# Substitutions in a nanobody against a nuclease A inhibitor-like protein

The starting design is a 121-residue nanobody (VHH) that sits against strands and loops of a nuclease A inhibitor-like protein from the Terrabacteria group, using all three CDR loops and part of its framework.

Target sequence: MTYTVQILDETTARPQPVHALSLEFETETLSVQELIRRRVYEECLEFNAGAQERFRGLVIPEGMERELGSPALRRDRRVDWETQFAKATEAFQRNGIIVLVGDRQAEALDETVTLRLGERLEVTFIRLVPLVGG

Starting nanobody: QGQLVESGGGLVQPGGSLRLSCADAGDTSNTLLTAWYRQAPGKERELVARILSRDITQYADFVKGRFTISRDNAKSTLYLQMNSLKPEDTAMYYCARFSRDRETGRLQDYWGQGTRVTVSA

Backbone model:
């Protein structure tokens, strides 16, 4: 039996959810951390396989195009999913990314997400506008 | 819809203090975060501070401990205490609320009209 989760991405700069990918799980329960890991792993895997010219993952890899408009196909176009996962969890823990499981906000990495058979659970990653000096 | 109304701006000398208020008459039950932004003439709007769920507060680096964001949920009012004001803090200050719409689930942003802060000798 597999459980399907729809991953949506959104930003507070321009609120409009965009479908990012669908994930399948064979377990009824998982942690928020595992949810982040799977989404990051799959998006890195898909990019490294040459499916896209630009990395459109949850967090931007170091040394790659930091903004839109550049086809940053560099010598090191492959991304390391473990590095991206560490960055994503750090962003979550510092409240730079909000994760909504359905309509409930996830508050901790070890929080349990329960999947139900036949449901199309939506998980939304909302990236907050960075808090930098301008 | 809801209406956000800022108040408390004004003219103040460098080193002075102001307390901004933002009254929110809208439905705040599905609020993800509330925030203060500012926009100086000829510049882009920039985030100053925000309050997330569980009253987690975050500040832009230029605040450097001079501002404090807070909220009174019973009054549906957001505050920004601004201390040690500098000429570069001169701007129109806006409050904003980001909430999920009950019917669509979409994130919606609501903004006030702004209150002007002028820091001048």
């Amino acid at each position: 039996m597999t459980y399907t989760v729809q991953i949506l991405d959104e930003t507070t700069a321009r609120p409009q959810p965009v479908h990012a990918l669908s994930l399948e799980f064979e377990t009824e329960t998982l942690s928020v951390q595992e949810l982040i890991r799977r989404r990051v792993y799959e998006e890195c895997l898909e990019f490294n396989a040459g499916a896209q010219e630009r990395f459109r993952g949850l967090v931007i890899p170091e040394g790659m195009e930091r903004e839109l408009g550049s086809p940053a196909l560099r010598r090191d176009r492959r991304v390391d999913w473990e590095t991206q996962f560490a960055k994503a969890t750090e962003a979550f823990q510092r409240n730079g990314i909000i994760v909504l499981v359905g309509d409930r906000q996830a508050e901790a990495l070890d929080e349990t997400v329960t999947l139900r058979l036949g449901e199309r659970l939506e998980v939304t990653f909302i990236r907050l506008v960075p808090l930098v000096g301008g | 819809q809801g209406q956000l109304v800022e108040s408390g701006g004004g003219l103040v000398q460098p080193g002075g203090s102001l307390r901004l208020s933002c009254a929110d008459a809208g439905d705040t039950s599905n609020t993800l975060l509330t925030a203060w932004y500012r926009q100086a003439p000829g510049k882009e709007r920039e985030l100053v501070a925000r309050i997330l769920s569980r009253d987690i507060t975050q500040y832009a680096d230029f605040v450097k401990g001079r501002f404090t964001i807070s909220r009174d949920n019973a009054k549906s009012t957001l505050y920004l205490q601004m201390n040690s004001l500098k000429p570069e803090d001169t701007a129109m200050y806006y409050c904003a609320r980001f909430s999920r719409d009950r019917e669509t689930g979409r994130l919606q942003d609501y903004w006030g009209q702004g209150t002007r802060v002028t820091v001048s000798a």

Residues are numbered sequentially along each chain, not by an antibody scheme. All structures and binding outcomes here are computed predictions, and none comes from an assay.

The binder's L32, L33, L47 and L52 cover a largely hydrophobic patch that includes target I98, L128, V129 and L131. In CDR2, R50 and Q58 hydrogen-bond to the target's backbone, while R54 pairs with target E107. CDR3 lies mainly along target E10, T12, P15 and P17. Each mutant is made from the best design so far, the incumbent, and compared with it.

## L107→Y

Would the L107→Y mutant bind better or worse than the starting design?

Far worse, by prediction. Binder L107 in CDR3 rests against target E10 and P15, and its backbone hydrogen-bonds to E10. With tyrosine, the nanobody cannot be placed reliably, which suggests that the rigid ring does not fit where leucine does.

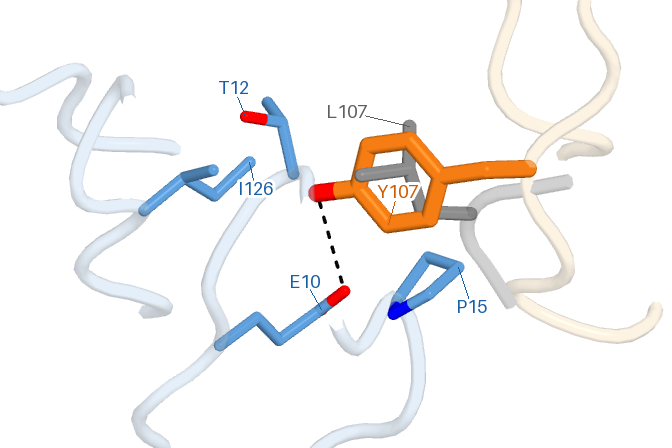
Binder L107→Y near target E10, T12, P15 and I126, with the old side chain gray, the new one orange and target residues blue. In every panel, a dashed line is a polar contact in that particular model; the text goes by what most predictions agree on, which may be fewer bonds.

## L32→I and L33→F

What happens to binding with L32→I and L33→F?

Predicted binding drops sharply. These CDR1 leucines touch target I98 and L128, respectively, and the mutant has no dependable binding position. Both replacements are hydrophobic, so shape may be the problem, though either could be responsible.

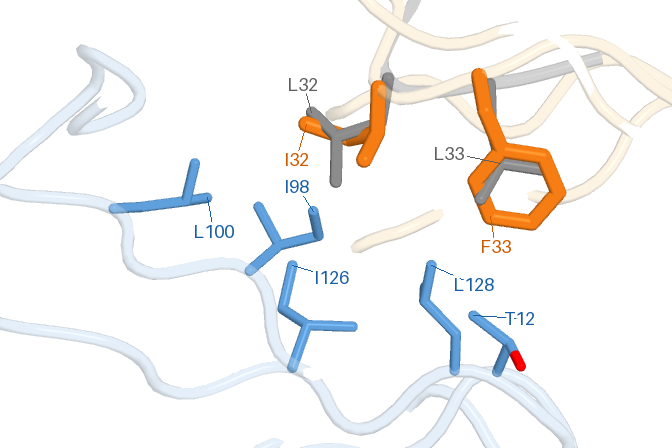
Binder L32→I and L33→F beside target I98, L100, I126 and L128.

## R100→E and D109→S

What should R100→E and D109→S do to binding strength?

They are expected to weaken it greatly. Binder R100 forms a salt bridge with target E10 and leans on target L100, while binder D109 meets target P15. No convincing complex emerges. A glutamate facing E10 plausibly brings repulsion, but the serine may contribute too.

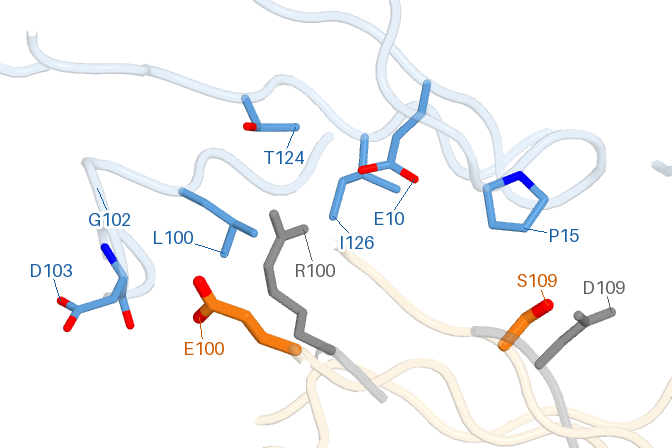
Binder R100→E and D109→S among target E10, P15, L100 and D103.

## L33→Y and F98→L

Does a mutant with L33→Y and F98→L fare better or worse than the incumbent?

It is computed to bind far worse. Binder L33 normally lies against target L128, and binder F98 against target T12 and P15. The mutant's placement is uncertain. Enlarging one side chain while shrinking the other could spoil the fit at either site.

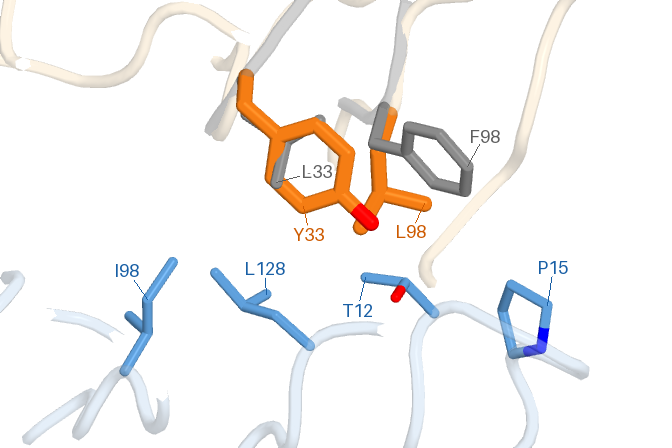
Binder L33→Y and F98→L laid onto the earlier design's pose, with target T12, P15, I98 and L128.

## L32→F and S53→Q

How does binding respond to L32→F and S53→Q?

It falls steeply in the prediction, so the starting design remains the incumbent. Binder L32 contacts target I98, and binder S53 hydrogen-bonds to target Q105. Both replacements are larger and might crowd these partners, but there is no trustworthy structure to confirm it.

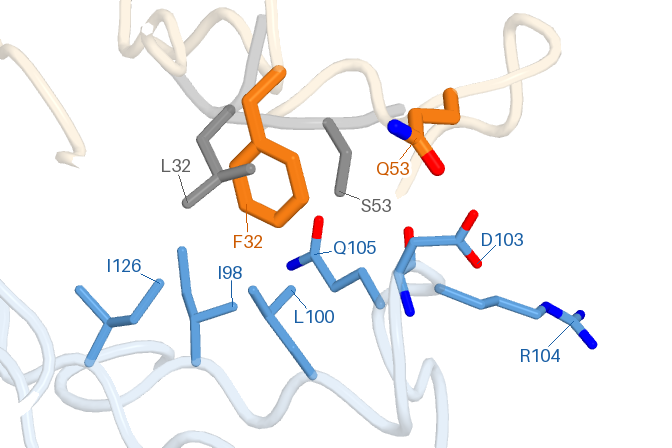
Binder L32→F and S53→Q near target I98, L100 and Q105.

## N30→G and S53→K

What would N30→G and S53→K do to affinity, if anything?

They are predicted to raise it, and this mutant becomes the incumbent. In CDR2, K53 trades serine's hydrogen bond to target Q105 for packing against target Q105 and E107 and a salt bridge with E107. Binder position 30 has no lasting contact before or after. Elsewhere, binder F98 loses target P15, and binder R106 loses target P17. A long, positive side chain reaching an acidic residue is a plausible source of the gain, although the glycine may also help by altering CDR1.

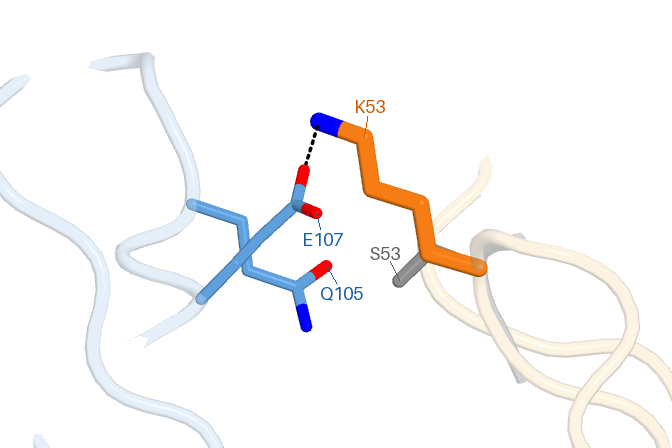
Binder S53→K with target Q105 and E107.

## F98→D and R100→S

Would F98→D with R100→S bind better or worse than this incumbent?

Far worse, as modelled. In the incumbent, F98 touches target T12, while R100 lies on target L100 and hydrogen-bonds to the backbone of target G102. The mutant finds no clear resting place, perhaps because short polar side chains leave CDR3 with too little packing surface.

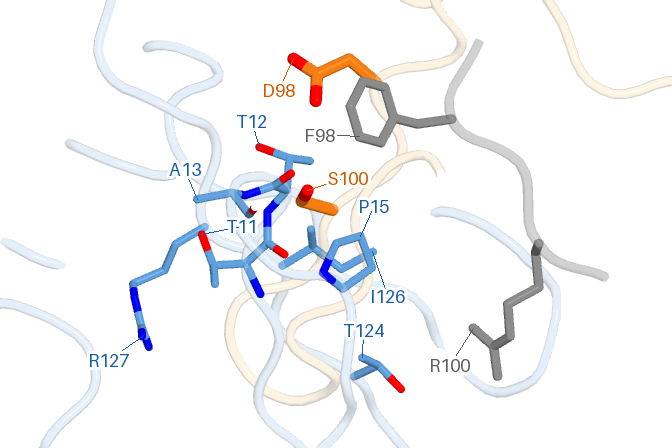
Binder F98→D and R100→S laid onto the earlier design's pose, near target T12, P15, T124 and I126.

## L52→Y and F98→S

What becomes of binding with L52→Y and F98→S?

Computed binding is much weaker, with no reliable arrangement of the two proteins. Binder L52 sits against target N95 and L128, where tyrosine may be too bulky. Serine also removes the ring that meets target T12, and the two effects cannot be separated.

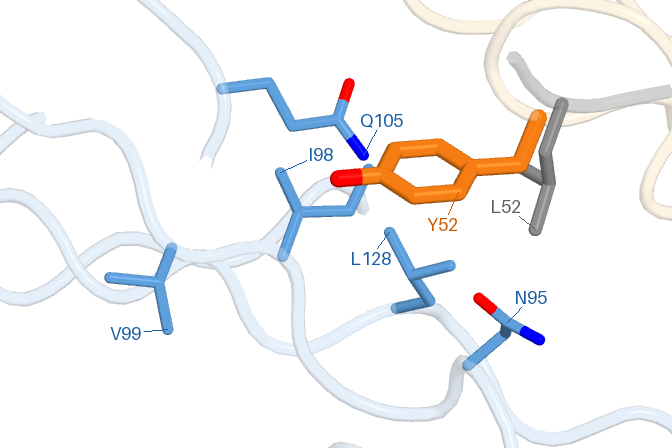
Binder L52→Y laid onto the earlier design's pose, near target N95, I98, Q105 and L128.

## F98→M

What can be expected of F98→M alone?

A large loss of predicted affinity. Binder M98 keeps phenylalanine's contact with target T12 and also reaches target P15, so the contacts do not explain the result. The aromatic ring may support CDR3 in a way that a flexible chain cannot.

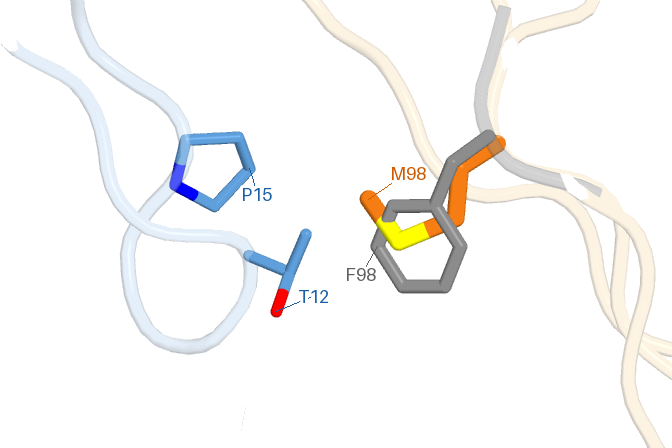
Binder F98→M beside target T12 and P15.

## I56→Q and Y59→M

Is the mutant with I56→Q and Y59→M a better or worse binder than the incumbent?

Worse, according to the prediction. In CDR2, position 56 switches from packing against target N95 to hydrogen-bonding with it, and position 59 only grazes target L131 either way. Binder F62 gains contact with target V132. The new hydrogen bond may not repay the lost packing and the cost of shedding water, though the methionine could also matter.

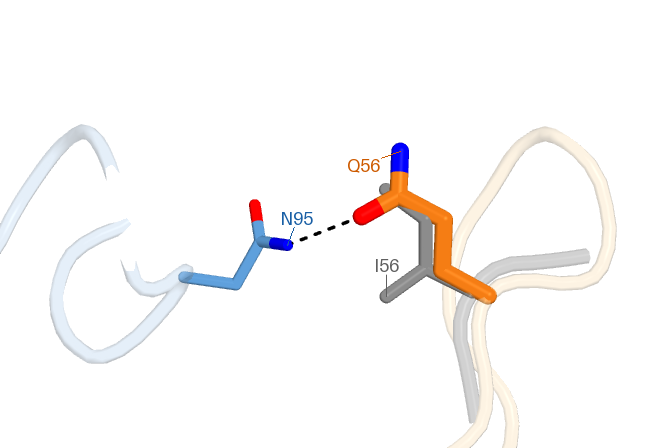
Binder I56→Q beside target N95.

## T34→M

What happens to binding in the T34→M mutant?

It is predicted to go up, and M34 joins G30 and K53 in the incumbent. Neither threonine nor methionine at this CDR1 position keeps in touch with the target, so direct contacts offer no explanation. Methionine might improve packing within the nanobody, next to L32 and L33.

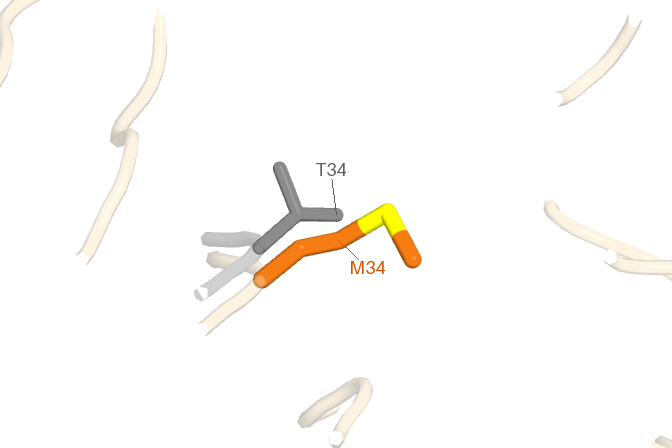
Binder T34→M, with no target residue close enough to be drawn.

## L52→T and F98→L

How should L52→T and F98→L affect binding strength?

They weaken it greatly in the computation. The incumbent's L52 meets target N95 and its F98 meets target T12, whereas the mutant has no well-defined interface. Both substitutions remove nonpolar surface, which may loosen the fit.

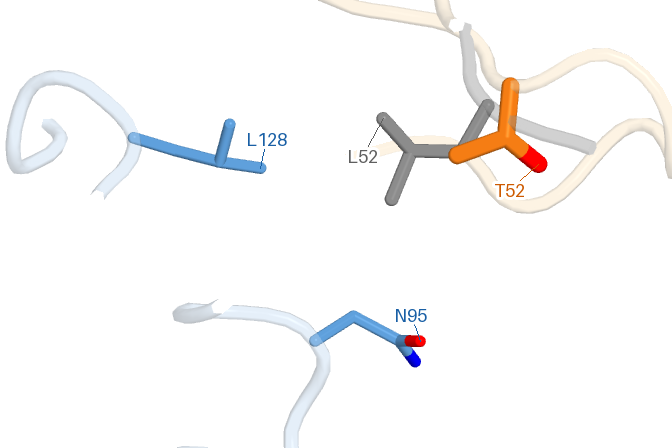
Binder L52→T laid onto the earlier design's pose, with target N95 and L128.

## L52→H

Would L52→H alone bind better or worse than the incumbent?

The prediction is far worse. Leucine's contact with target N95 gives way to an uncertain complex. This isolates binder position 52 as sensitive, and suggests that a polar ring is a poor stand-in for leucine at the edge of the hydrophobic patch.

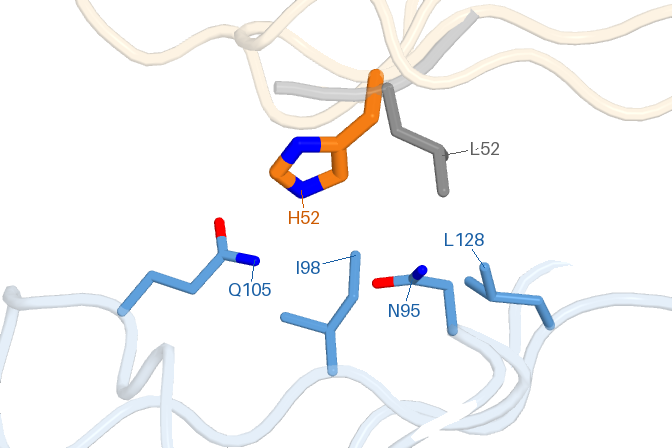
Binder L52→H laid onto the earlier design's pose, near target N95, I98, Q105 and L128.

## R50→K and L107→Y

Where does binding go with R50→K and L107→Y?

Far down, as modelled, and the nanobody's position is unresolved. Binder R50 lies across target L128 and L131 and hydrogen-bonds to the backbone of V129. Binder L107 holds its backbone bond to target E10 and now nestles against target T12 and I126. Tyrosine alone is already very costly in the starting design, so this mutant says little about lysine.

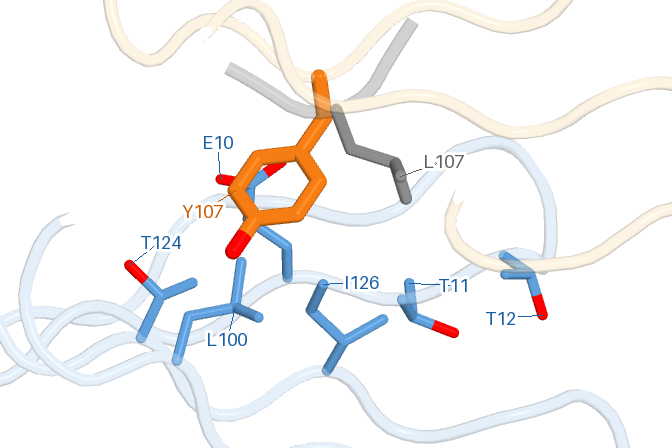
Binder L107→Y laid onto the earlier design's pose, near target E10, T12 and I126.

## F98→Q and G105→N

What effect should F98→Q and G105→N have on affinity?

They are expected to lower it. The nanobody adopts a different pose, in which Q98 leaves target T12, hydrogen-bonds to the backbone of target V129 and P130, and touches L131. Binder G105 brushes target E10, but N105 has no stable partner. The new bonds apparently do not make up for leaving the original arrangement.

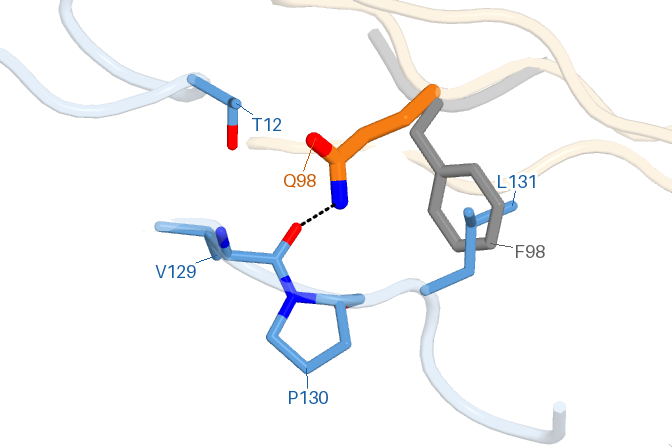
Binder F98→Q, with the old binder laid onto the new pose, near target T12, V129, P130 and L131.

## L107→W

Does L107→W bind better or worse than the incumbent?

It is computed to bind far worse. Leucine fits against target T12 and I126 with its backbone bonded to target E10, but tryptophan yields no credible docking. Together with the tyrosine result, this points to a site too tight for large aromatic side chains.

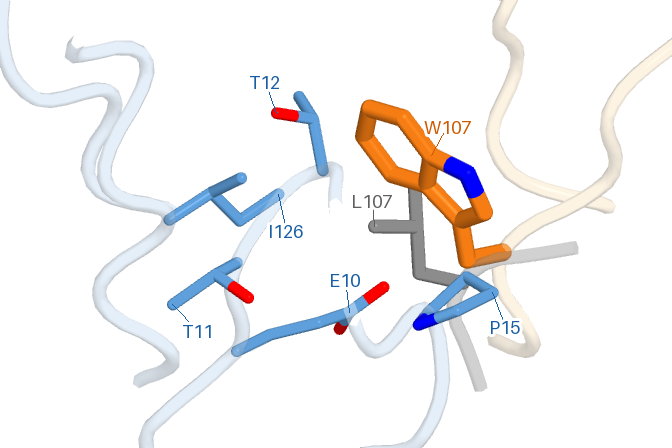
Binder L107→W among target E10, T12, P15 and I126.

## Y59→F and G105→R

What happens to binding with Y59→F and G105→R?

Predicted binding rises, and both substitutions are kept. Where binder G105 only skims target E10, R105 forms salt bridges with target D103 and E122. Binder F59, like the tyrosine, makes only glancing contact with target L131. Reaching these acidic residues from CDR3 is the likelier cause, although no mutant tests the arginine alone.

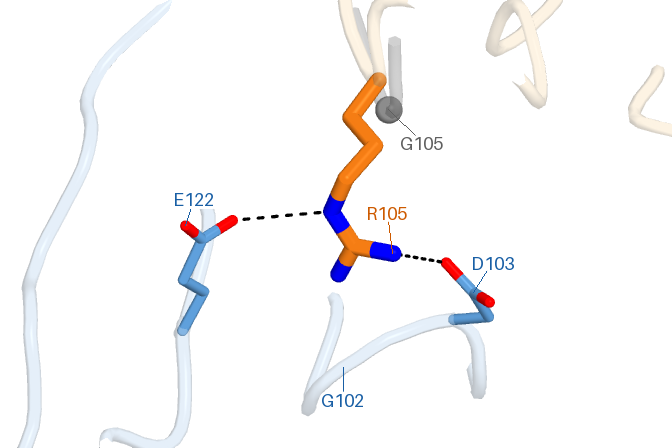
Binder G105→R with target G102, D103 and E122.

## N30→G, T34→M, S53→K, Y59→F and G105→R together

The best design overall carries these five substitutions. It ranks far above the start in predicted binding, and its interface is modelled with confidence.

Final nanobody: QGQLVESGGGLVQPGGSLRLSCADAGDTSGTLLMAWYRQAPGKERELVARILKRDITQFADFVKGRFTISRDNAKSTLYLQMNSLKPEDTAMYYCARFSRDRETRRLQDYWGQGTRVTVSA

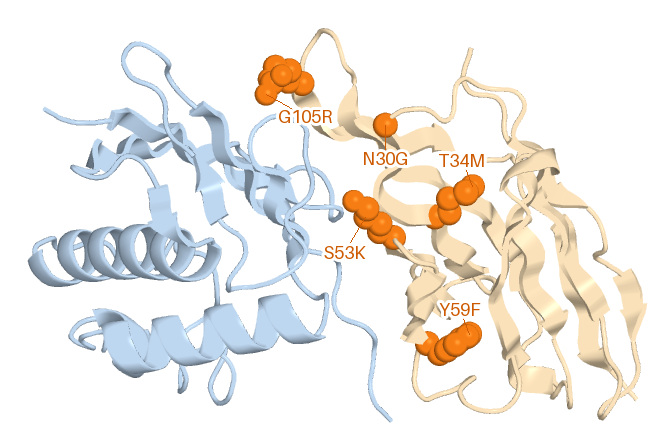
The whole final complex, with the target pale blue, the binder pale orange and side chains that differ from the start as orange spheres.

## What does this target want from a binder?

The predictions favor a closely fitted hydrophobic center. Binder leucines 32, 33, 47 and 52 cover target L100, L128, V129, L131 and N95, with binder I56 also against N95. In CDR3, phenylalanine at 98 and leucine at 107 suit the surface around target T12 and I126. Binder R50, Q58, D61 and R100 add hydrogen bonds to the target's backbone.

Around that center, the favored designs offer long, positive side chains to acidic residues: K53 and R54 to target E107, and R105 to target D103 and E122. K53 and R105 arrive together with G30 and F59, respectively, so their individual value is inferred. Methionine at binder position 34 is favored without any steady target contact.

The clearest things to avoid in the binder are large aromatics at 107, histidine at 52 and methionine at 98, each predicted to be very costly alone. Every mutant that replaces L52 or F98 ranks lower. So do those that change L32, L33, R50, I56 or R100, though that evidence comes only from paired substitutions.